Editing a minibinder against a Thalassospira ABC transporter

Target sequence, possibly a single domain of the transporter: MLVGVLSLACFAPAAFAHPHVWIDSQATMIFSEHKITSIRMVWIFDDMFSLTVMDQFDHNHDRRFFDQENDEVRDNAFVALADIGFLTYLRRNEEVVKVAGFHDFVADITDDGRVKYSFTLDLAEPVDPVADQIGLSVYDSEFFIDVGFAQKDPILFSGNDGLTCSYKMGEDDKHRIYFDMVSPQRADITCQ

Starting binder, 63 residues: MRIPEIYNGLVFNMEKLERYLRIAERYVDNGEETPEFREFYERYGEDGIEYLVEAYREYRRRR

Co-folded model of the target and the binder:
């Protein structure tokens, strides 16, 4: 009995083996009638994970995902992420707005051999960045995947005619993950 | 390594990720051409090996 206590103290699973996958993300906030209704995401995966996707789904090894291969990636690799909101946390006045679904999924391979997913997330309801505080984070709460915003143009705006929109990038210390060891990035979005 | 169920199998194919990391580790760190390495080489050639080695080195750098 007493020996088992020392064994637990020596095994700290949270400090072991994380992360395993890296994503560089870009988000385009899509407006309809002066409100954000959807988000076009672009995810670029690290080289090692990209190899696994290409090995699984690029059947002719031409480094392209034609229509059938794209559908296979969508249906067999991507759609299960719906169970965890596609790693996406859109907060309106600090309350999460649910992702209702997605559309226009495209799997592609960059010139330097990395897998890229492009897809549009459908919000369960529109959000108003003029009236409300809007924050966007993309992260895996388990930190199995490390998601960062792209260094160039991490946040873009589309369809916001009549509005001037901007973002401020920071760390979200209120929503730490991985045993409170990691603060996800957060883009605070304002329009006027 | 314990892989949460949502990351295993076809979603992210994490079992394949672990397999390729092991192949790359044994080759790059230990100079070992395992049967799995030779199967990979037969399938993807020298260009595939170059990609695997660079991917492994980047994986280690990020960790």
């Amino acid at each position: 009995m007493l020996v088992g206590v020392l064994s637990l103290a020596c095994f700290a699973p949270a400090a072991f083996a994380h992360p395993h996958v890296w994503i560089d993300s870009q988000a385009t906030m899509i407006f309809s009638e002066h409100k954000i209704t959807s988000i076009r995401m672009v995810w670029i995966f690290d080289d090692m994970f990209s190899l696994t996707v290409m090995d699984q789904f690029d059947h002719n090894h031409d480094r392209r995902f034609f229509d059938q291969e794209n559908d296979e990636v969508r249906d067999n690799a991507f759609v299960a992420l719906a169970d965890i909101g596609f790693l996406t946390y859109l907060r309106r006045n600090e309350e999460v707005v649910k992702v209702a679904g997605f559309h226009d999924f495209v799997a592609d391979i960059t010139d330097d051999g990395r897998v890229k997913y492009s897809f549009t997330l459908d919000l369960a309801e529109p959000v108003d960045p003029v009236a409300d505080q809007i924050g966007l984070s993309v992260y895996d709460s388990e930190f199995f995947i490390d998601v960062g915003f792209a260094q160039k143009d991490p946040i873009l705006f589309s369809g916001n005619d009549g509005l001037t929109c901007s973002y401020k990038m920071g760390e979200d210390d209120k929503h730490r993950i991985y045993f409170d060891m990691v603060s996800p990035q957060r883009a605070d979005i304002t329009c006027q | 390594m314990r892989i949460p169920e949502i990351y295993n199998g076809l979603v992210f194919n994490m079992e394949k990720l672990e397999r390729y990391l092991r192949i790359a580790e044994r080759y790059v760190d230990n100079g070992e051409e395992t049967p799995e390495f030779r199967e990979f080489y037969e399938r993807y050639g020298e260009d595939g090996i170059e990609y695997l080695v660079e991917a492994y080195r980047e994986y280690r750098r990020r960790r």

The site centers on a target helix bearing Asp47, Met48, Phe49, Leu51, Thr52 and Asp55. Around it lie a helical stretch from Asn76 to Ile84, a segment from Ala17 to Trp22, and a patch including Asp140, Phe144 and Ile145. The binder meets this surface with four helices and adjoining loops. All structures and binding effects here are a model's predictions, and none is measured. Edited residues always belong to the binder.

1. Our model estimates that Ala55 to Tyr greatly diminishes binding relative to the starting design. Ala55, on the fourth helix, rests against target Asp47 and Met48. The variant cannot be placed reliably, so its contacts are unknown, but an aromatic ring is probably too bulky for a spot that a methyl group fills. The starting design remains the current lead.

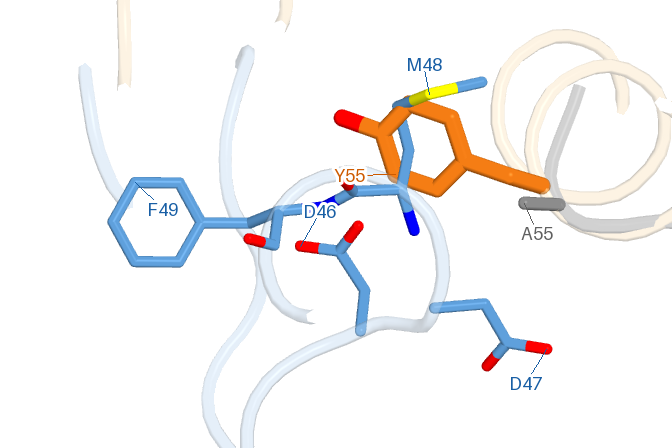
Ala55 to Tyr, overlaid on the earlier pose near target Asp47 and Met48, with the old side chain gray, the new one orange and target residues blue. Throughout, dashed lines are the polar contacts of just the one model drawn; the description keeps to bonds found in a majority of the models.

2. In terms of predicted binding, Leu10 to Val with Ala55 to Arg is a step backward from the current lead. On the first helix, position 10 trades contact with target Asn76 for contact with Leu81 and a backbone hydrogen bond to Ala77. Arg55 forms a salt bridge with target Asp47 and a hydrogen bond to the Asp112 backbone, but gives up the alanine's fit against Met48. The new polar bonds may not repay the altered packing, though neither edit can be blamed alone. Both are dropped.

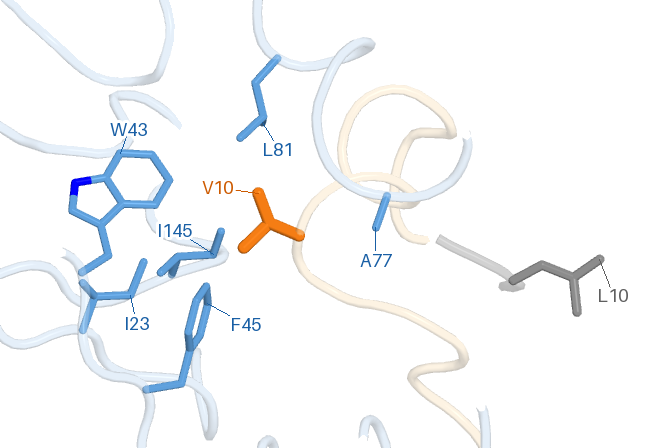
Leu10 to Val near target Ala77, Leu81 and Ile145, with the old binder overlaid on the new pose.

3. Computed affinity after Phe40 to Trp and Tyr56 to Phe stands far below that of the current lead. Phe40, on the third helix, lies against target Leu51, while Tyr56, on the fourth, only grazes Met48. No dependable pose emerges. The larger tryptophan might crowd the interface or the binder's own core, but the missing hydroxyl at 56 could also matter. The lead is unchanged.

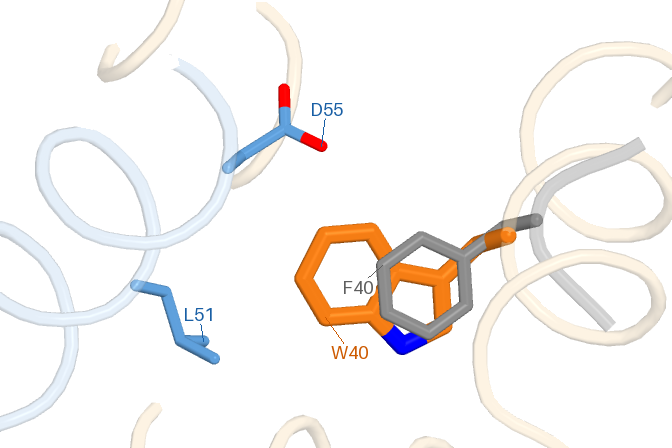
Phe40 to Trp, with target Leu51 and Asp55.

4. The binder bearing Phe12 to Arg is predicted to stick to the target less well than the current lead. From the loop after the first helix, Phe12 reaches into a hydrophobic cluster of target Phe45, Phe49, Leu81 and Ile145. Arginine abandons it and merely brushes Gln56, presumably because burying a charge there is costly. Binder Leu10 picks up target Phe49 and Ile145, apparently without making up the loss. Phe12 stays.

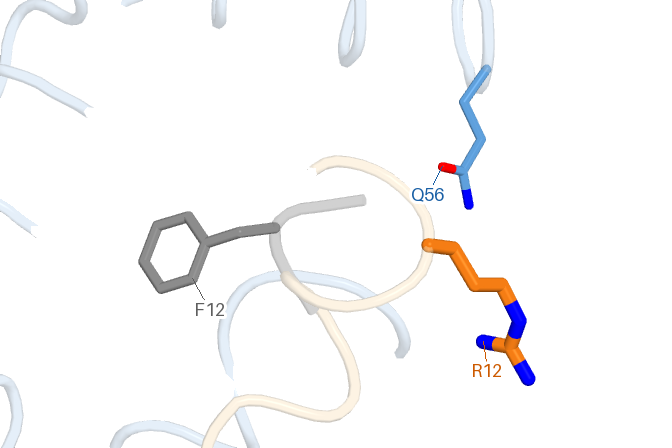
Phe12 to Arg near target Gln56, with the old binder overlaid on the new pose.

5. In silico, the affinity of the Arg43 to Glu, Arg63 to Gln variant improves over the current lead. Arg43, on the third helix, hardly reaches target Asp55 and His61. Glu43 lies against His61 and hydrogen-bonds to it, despite nearing the negative Asp55. At the binder's C-terminus, Gln63 loses arginine's packing with target Ala17 and Trp22, but keeps the hydrogen bond to the Pro19 backbone and adds one to that of Ala17. Either edit could account for the gain, and the pair becomes the current lead.

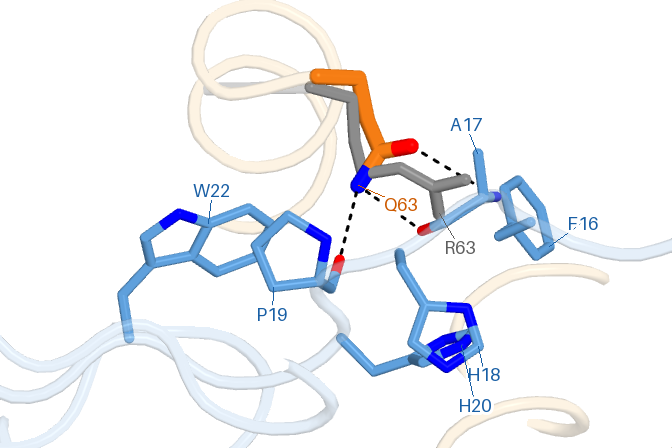
Arg63 to Gln, with target Ala17, Pro19 and Trp22.

6. Modelled binding under Leu21 to Met and Gln63 to Ser is severely impaired. On the second helix, Met21 keeps leucine's contact with target Met48 but loses Phe16. Ser63 makes neither of glutamine's hydrogen bonds to the target backbone and only skims Trp22. Serine is probably too short to span that gap, although the methionine may share responsibility. Neither edit is kept.

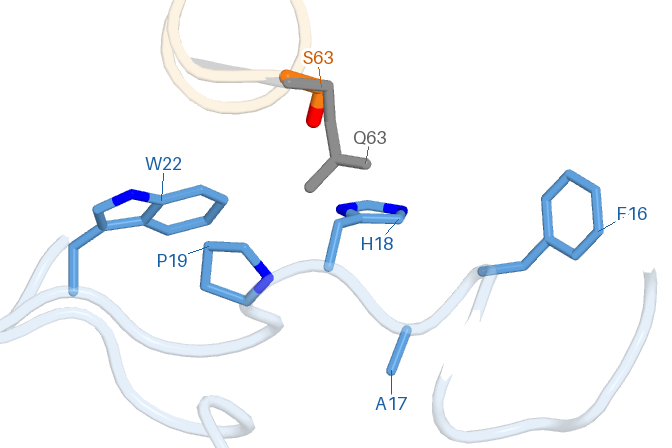
Gln63 to Ser, with target Ala17, Pro19 and Trp22.

7. Our model estimates that Glu25 to Gln with Tyr56 to Ile weakens binding. Position 25 stays peripheral, its faint contact shifting from target Phe16 to Ala14. Ile56 sits more firmly against target Met48 than tyrosine does, yet binder Gln63 loses its hydrogen bond to the target's Pro19 backbone. The contacts at the edited positions do not explain the decline. The lead stands.

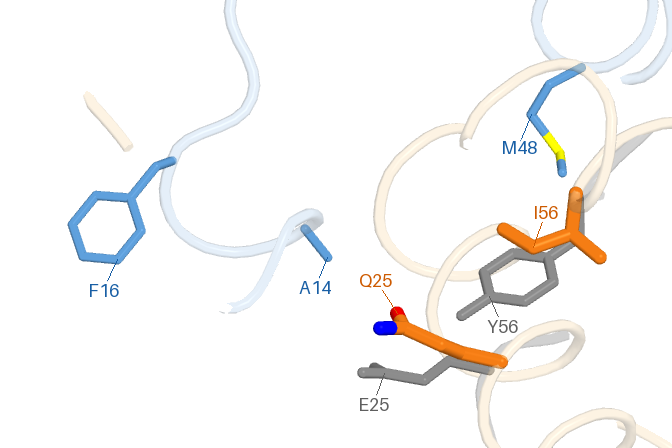
Glu25 to Gln and Tyr56 to Ile, with target Ala14, Phe16 and Met48.

8. For predicted binding, Ile6 to Val with Tyr56 to Gln is a large step backward. Val6, on the first helix, still meets target Ile84, and Gln56 remains marginal to Met48. The losses fall elsewhere: binder Leu21, Tyr59 and Gln63 let go of target Phe16, Met48 and Pro19, respectively, while binder Glu58 approaches the similarly charged Asp47. Tyr56 may help position the fourth helix, since every design replacing it fares worse, but each also carries another edit. Both edits are discarded.

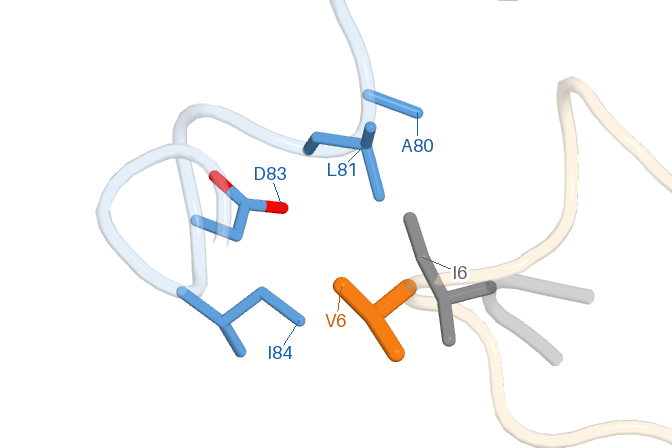
Ile6 to Val, with target Ala80, Leu81 and Ile84.

9. Expected affinity after Tyr20 to Phe stands above that of the current lead. Tyr20, on the second helix, lies against target Leu51 and Asp55 and hydrogen-bonds to the latter. Phenylalanine gives up that bond, keeps both packing contacts and adds Thr52. The ring seems to be what counts here, and it may settle more closely without a hydroxyl to accommodate. This design becomes the current lead.

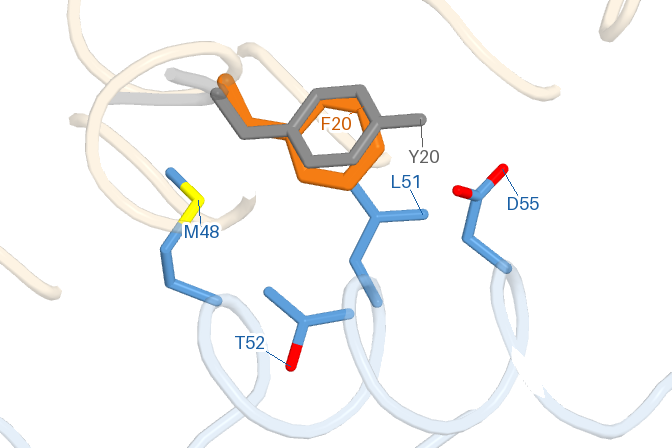
Tyr20 to Phe, with target Leu51, Thr52 and Asp55.

10. With Glu25 to Ser and Ala55 to Leu, the binder is predicted to hold the target far more weakly than the current lead does. Position 25 has no lasting target contact in either form. Leu55 retains target Asp47 and Met48 and reaches Leu51, but binder Phe40 loses Leu51, and binder Ile3 and Val11 lose Phe144 and Phe49. As with tyrosine and arginine, extra bulk at 55 plausibly disturbs the fit, though the serine's share is unknown. The lead is retained.

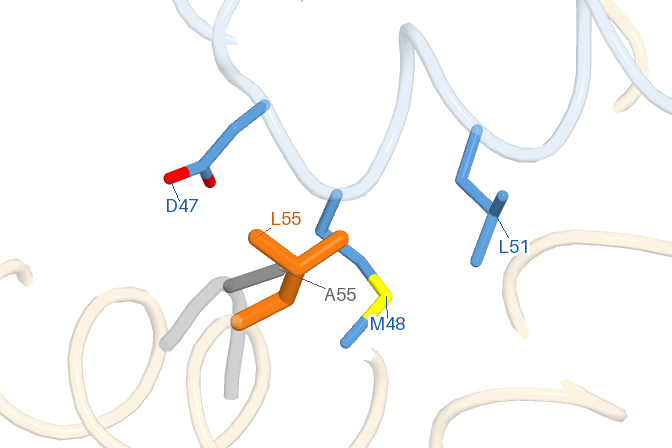
Ala55 to Leu, with target Asp47, Met48 and Leu51.

11. In silico, the Glu43 to Ala variant's affinity is on par with the current lead. Alanine loses the hydrogen bond and most of the contact with target His61, but also removes a negative charge from beside Asp55. These effects may cancel, or both may be small. Either way, glutamate looks dispensable, so its His61 bond alone is unlikely to explain design 5. The lead keeps Glu43.

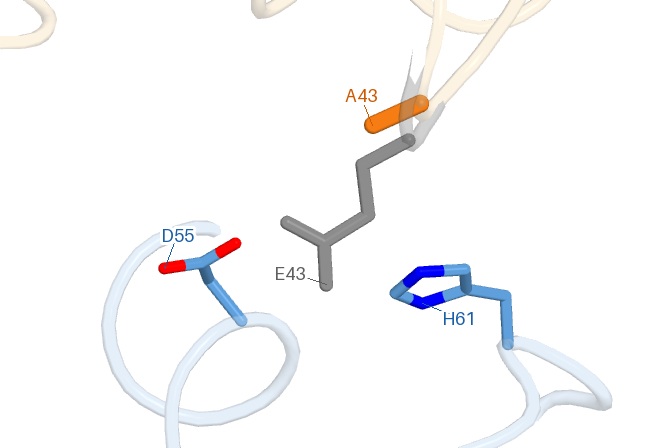
Glu43 to Ala, with target Asp55 and His61.

12. Predicted binding under Phe20 to Asp is sharply impaired. The ring's packing against target Leu51, Thr52 and Asp55 disappears, leaving a short carboxylate next to the negative Asp55. Lost hydrophobic contact and charge repulsion probably compound each other, in keeping with the better showing of both aromatic residues here. Phe20 stays.

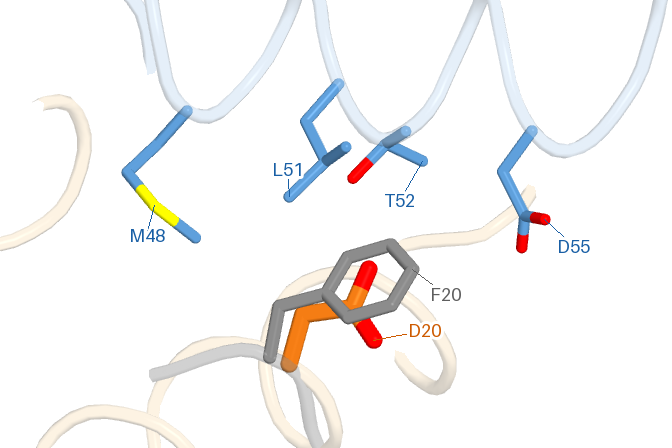
Phe20 to Asp, with target Leu51, Thr52 and Asp55.

13. Our model estimates that Arg60 to Leu leaves binding about the same. Neither side chain at this fourth-helix position engages the target consistently, which likely explains why swapping a charge for a hydrophobic group matters so little. A few contacts elsewhere lapse, including the bond from binder Gln63 to target Pro19, with no evident cost. The edit is not adopted.

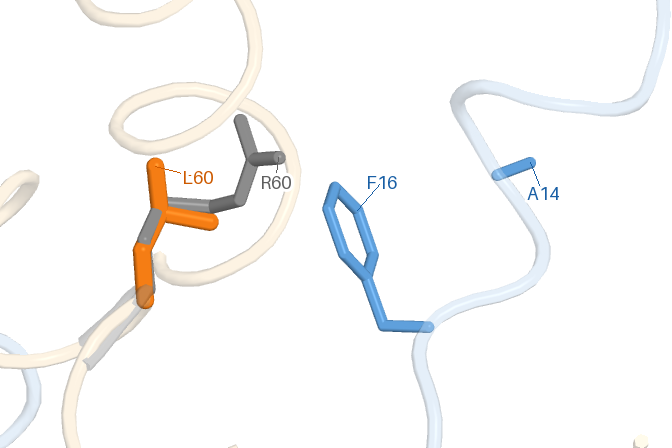
Arg60 to Leu, with target Ala14 and Phe16.

14. In terms of computed binding, Arg62 to Val is a setback from the current lead. Arg62, at the end of the fourth helix, rests on target Trp22 close to the positive Arg114. Valine keeps a Trp22 contact and removes that charge pairing, so the local contacts offer no clear explanation. Arginine's long chain may cover the indole better, or the β-branched valine may suit the helix less. Arg62 is retained.

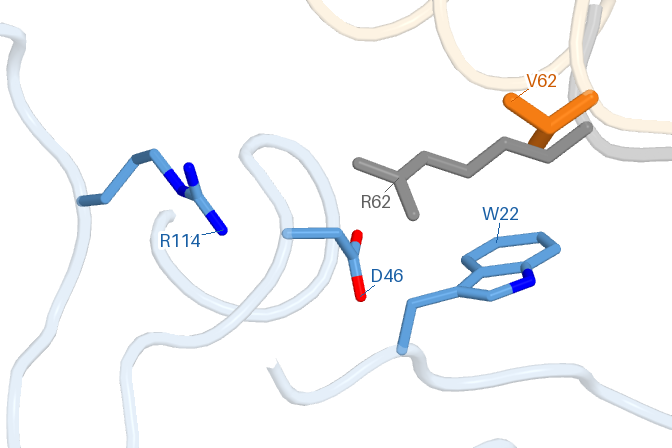
Arg62 to Val, with target Trp22, Asp46 and Arg114.

15. Predicted affinity after Glu54 to Gln stands level with that of the current lead. Both side chains, on the fourth helix, make only glancing contact with target Asp47. Removing a negative charge near an aspartate could help in principle, but these two are probably too loosely associated for it to register. The lead is unchanged.

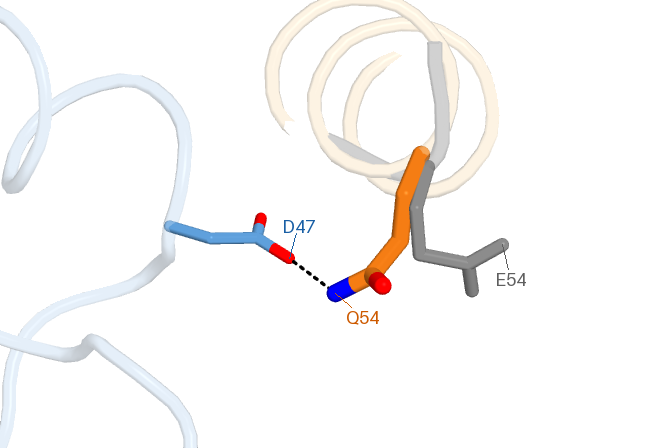
Glu54 to Gln, with target Asp47.

16. The binder bearing Gly9 to Ser and Val11 to Gly is expected to stick to the target better than the current lead. Ser9, on the first helix, lightly touches target Ala80, where glycine has no regular contact. In the following loop, Gly11 gives up valine's packing against target Phe49 and Ala77 and just skirts Asn76 and Ala77. Binder Ile3 and Leu10 gain contacts with target His20 and Ile84, and binder Asn13 hydrogen-bonds to Gln56, while a few other contacts fade. A more flexible loop may let this region reseat, though the edits' contributions cannot be separated. Both are carried forward.

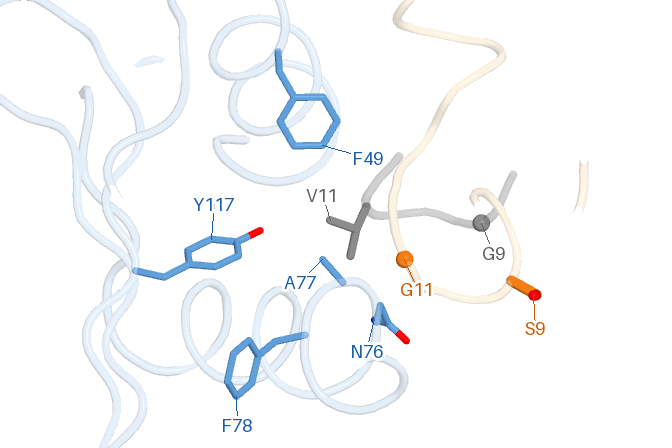
Gly9 to Ser and Val11 to Gly, with target Phe49, Asn76 and Ala77.

Design 16 is the best overall, with a confidently modelled interface and predicted binding far better than the start. It carries Gly9 to Ser, Val11 to Gly, Tyr20 to Phe, Arg43 to Glu and Arg63 to Gln.

Final sequence: MRIPEIYNSLGFNMEKLERFLRIAERYVDNGEETPEFREFYEEYGEDGIEYLVEAYREYRRRQ

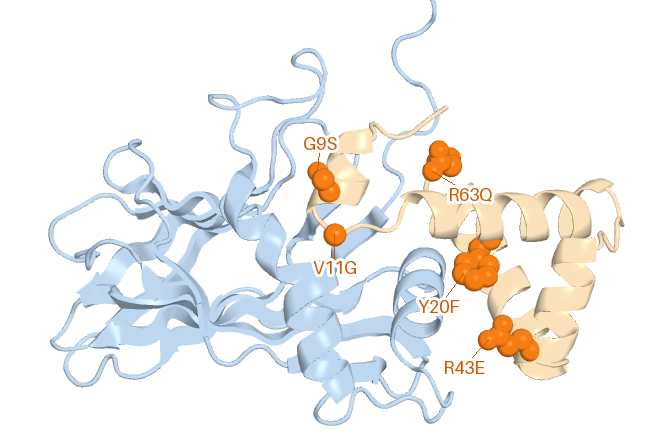
The final complex, with the target pale blue, the binder pale orange and side chains that differ from the start as orange spheres.

The predictions favor a hydrophobic center with close-fitting side chains. Binder position 12 suits a phenylalanine among target Phe49, Leu81 and Ile145. Position 20 suits an aromatic ring across target Leu51 and Thr52, with phenylalanine preferred to tyrosine. Position 55 appears to need something as small as alanine against target Asp47 and Met48. Binder Leu17, Leu21 and Leu52 also surround target Met48, and Phe40 covers Leu51.

Polar contacts border this center. Binder Tyr7 bonds to target Asp140, Lys16 and Tyr44 to Asp55, and Tyr51 to the backbone of Asp47 and Gly113, though none is tested by an edit. The favored designs keep Arg62 on target Trp22 and a polar side chain at 63 long enough to reach the backbone around Pro19. Ser9 and Gly11 are supported only as a pair, while positions 43, 54 and 60 tolerate the single edits tried.

The predictions argue against arginine at 12, aspartate at 20, added bulk at 55 and valine at 62, and less firmly against enlarging Phe40 or replacing Tyr56.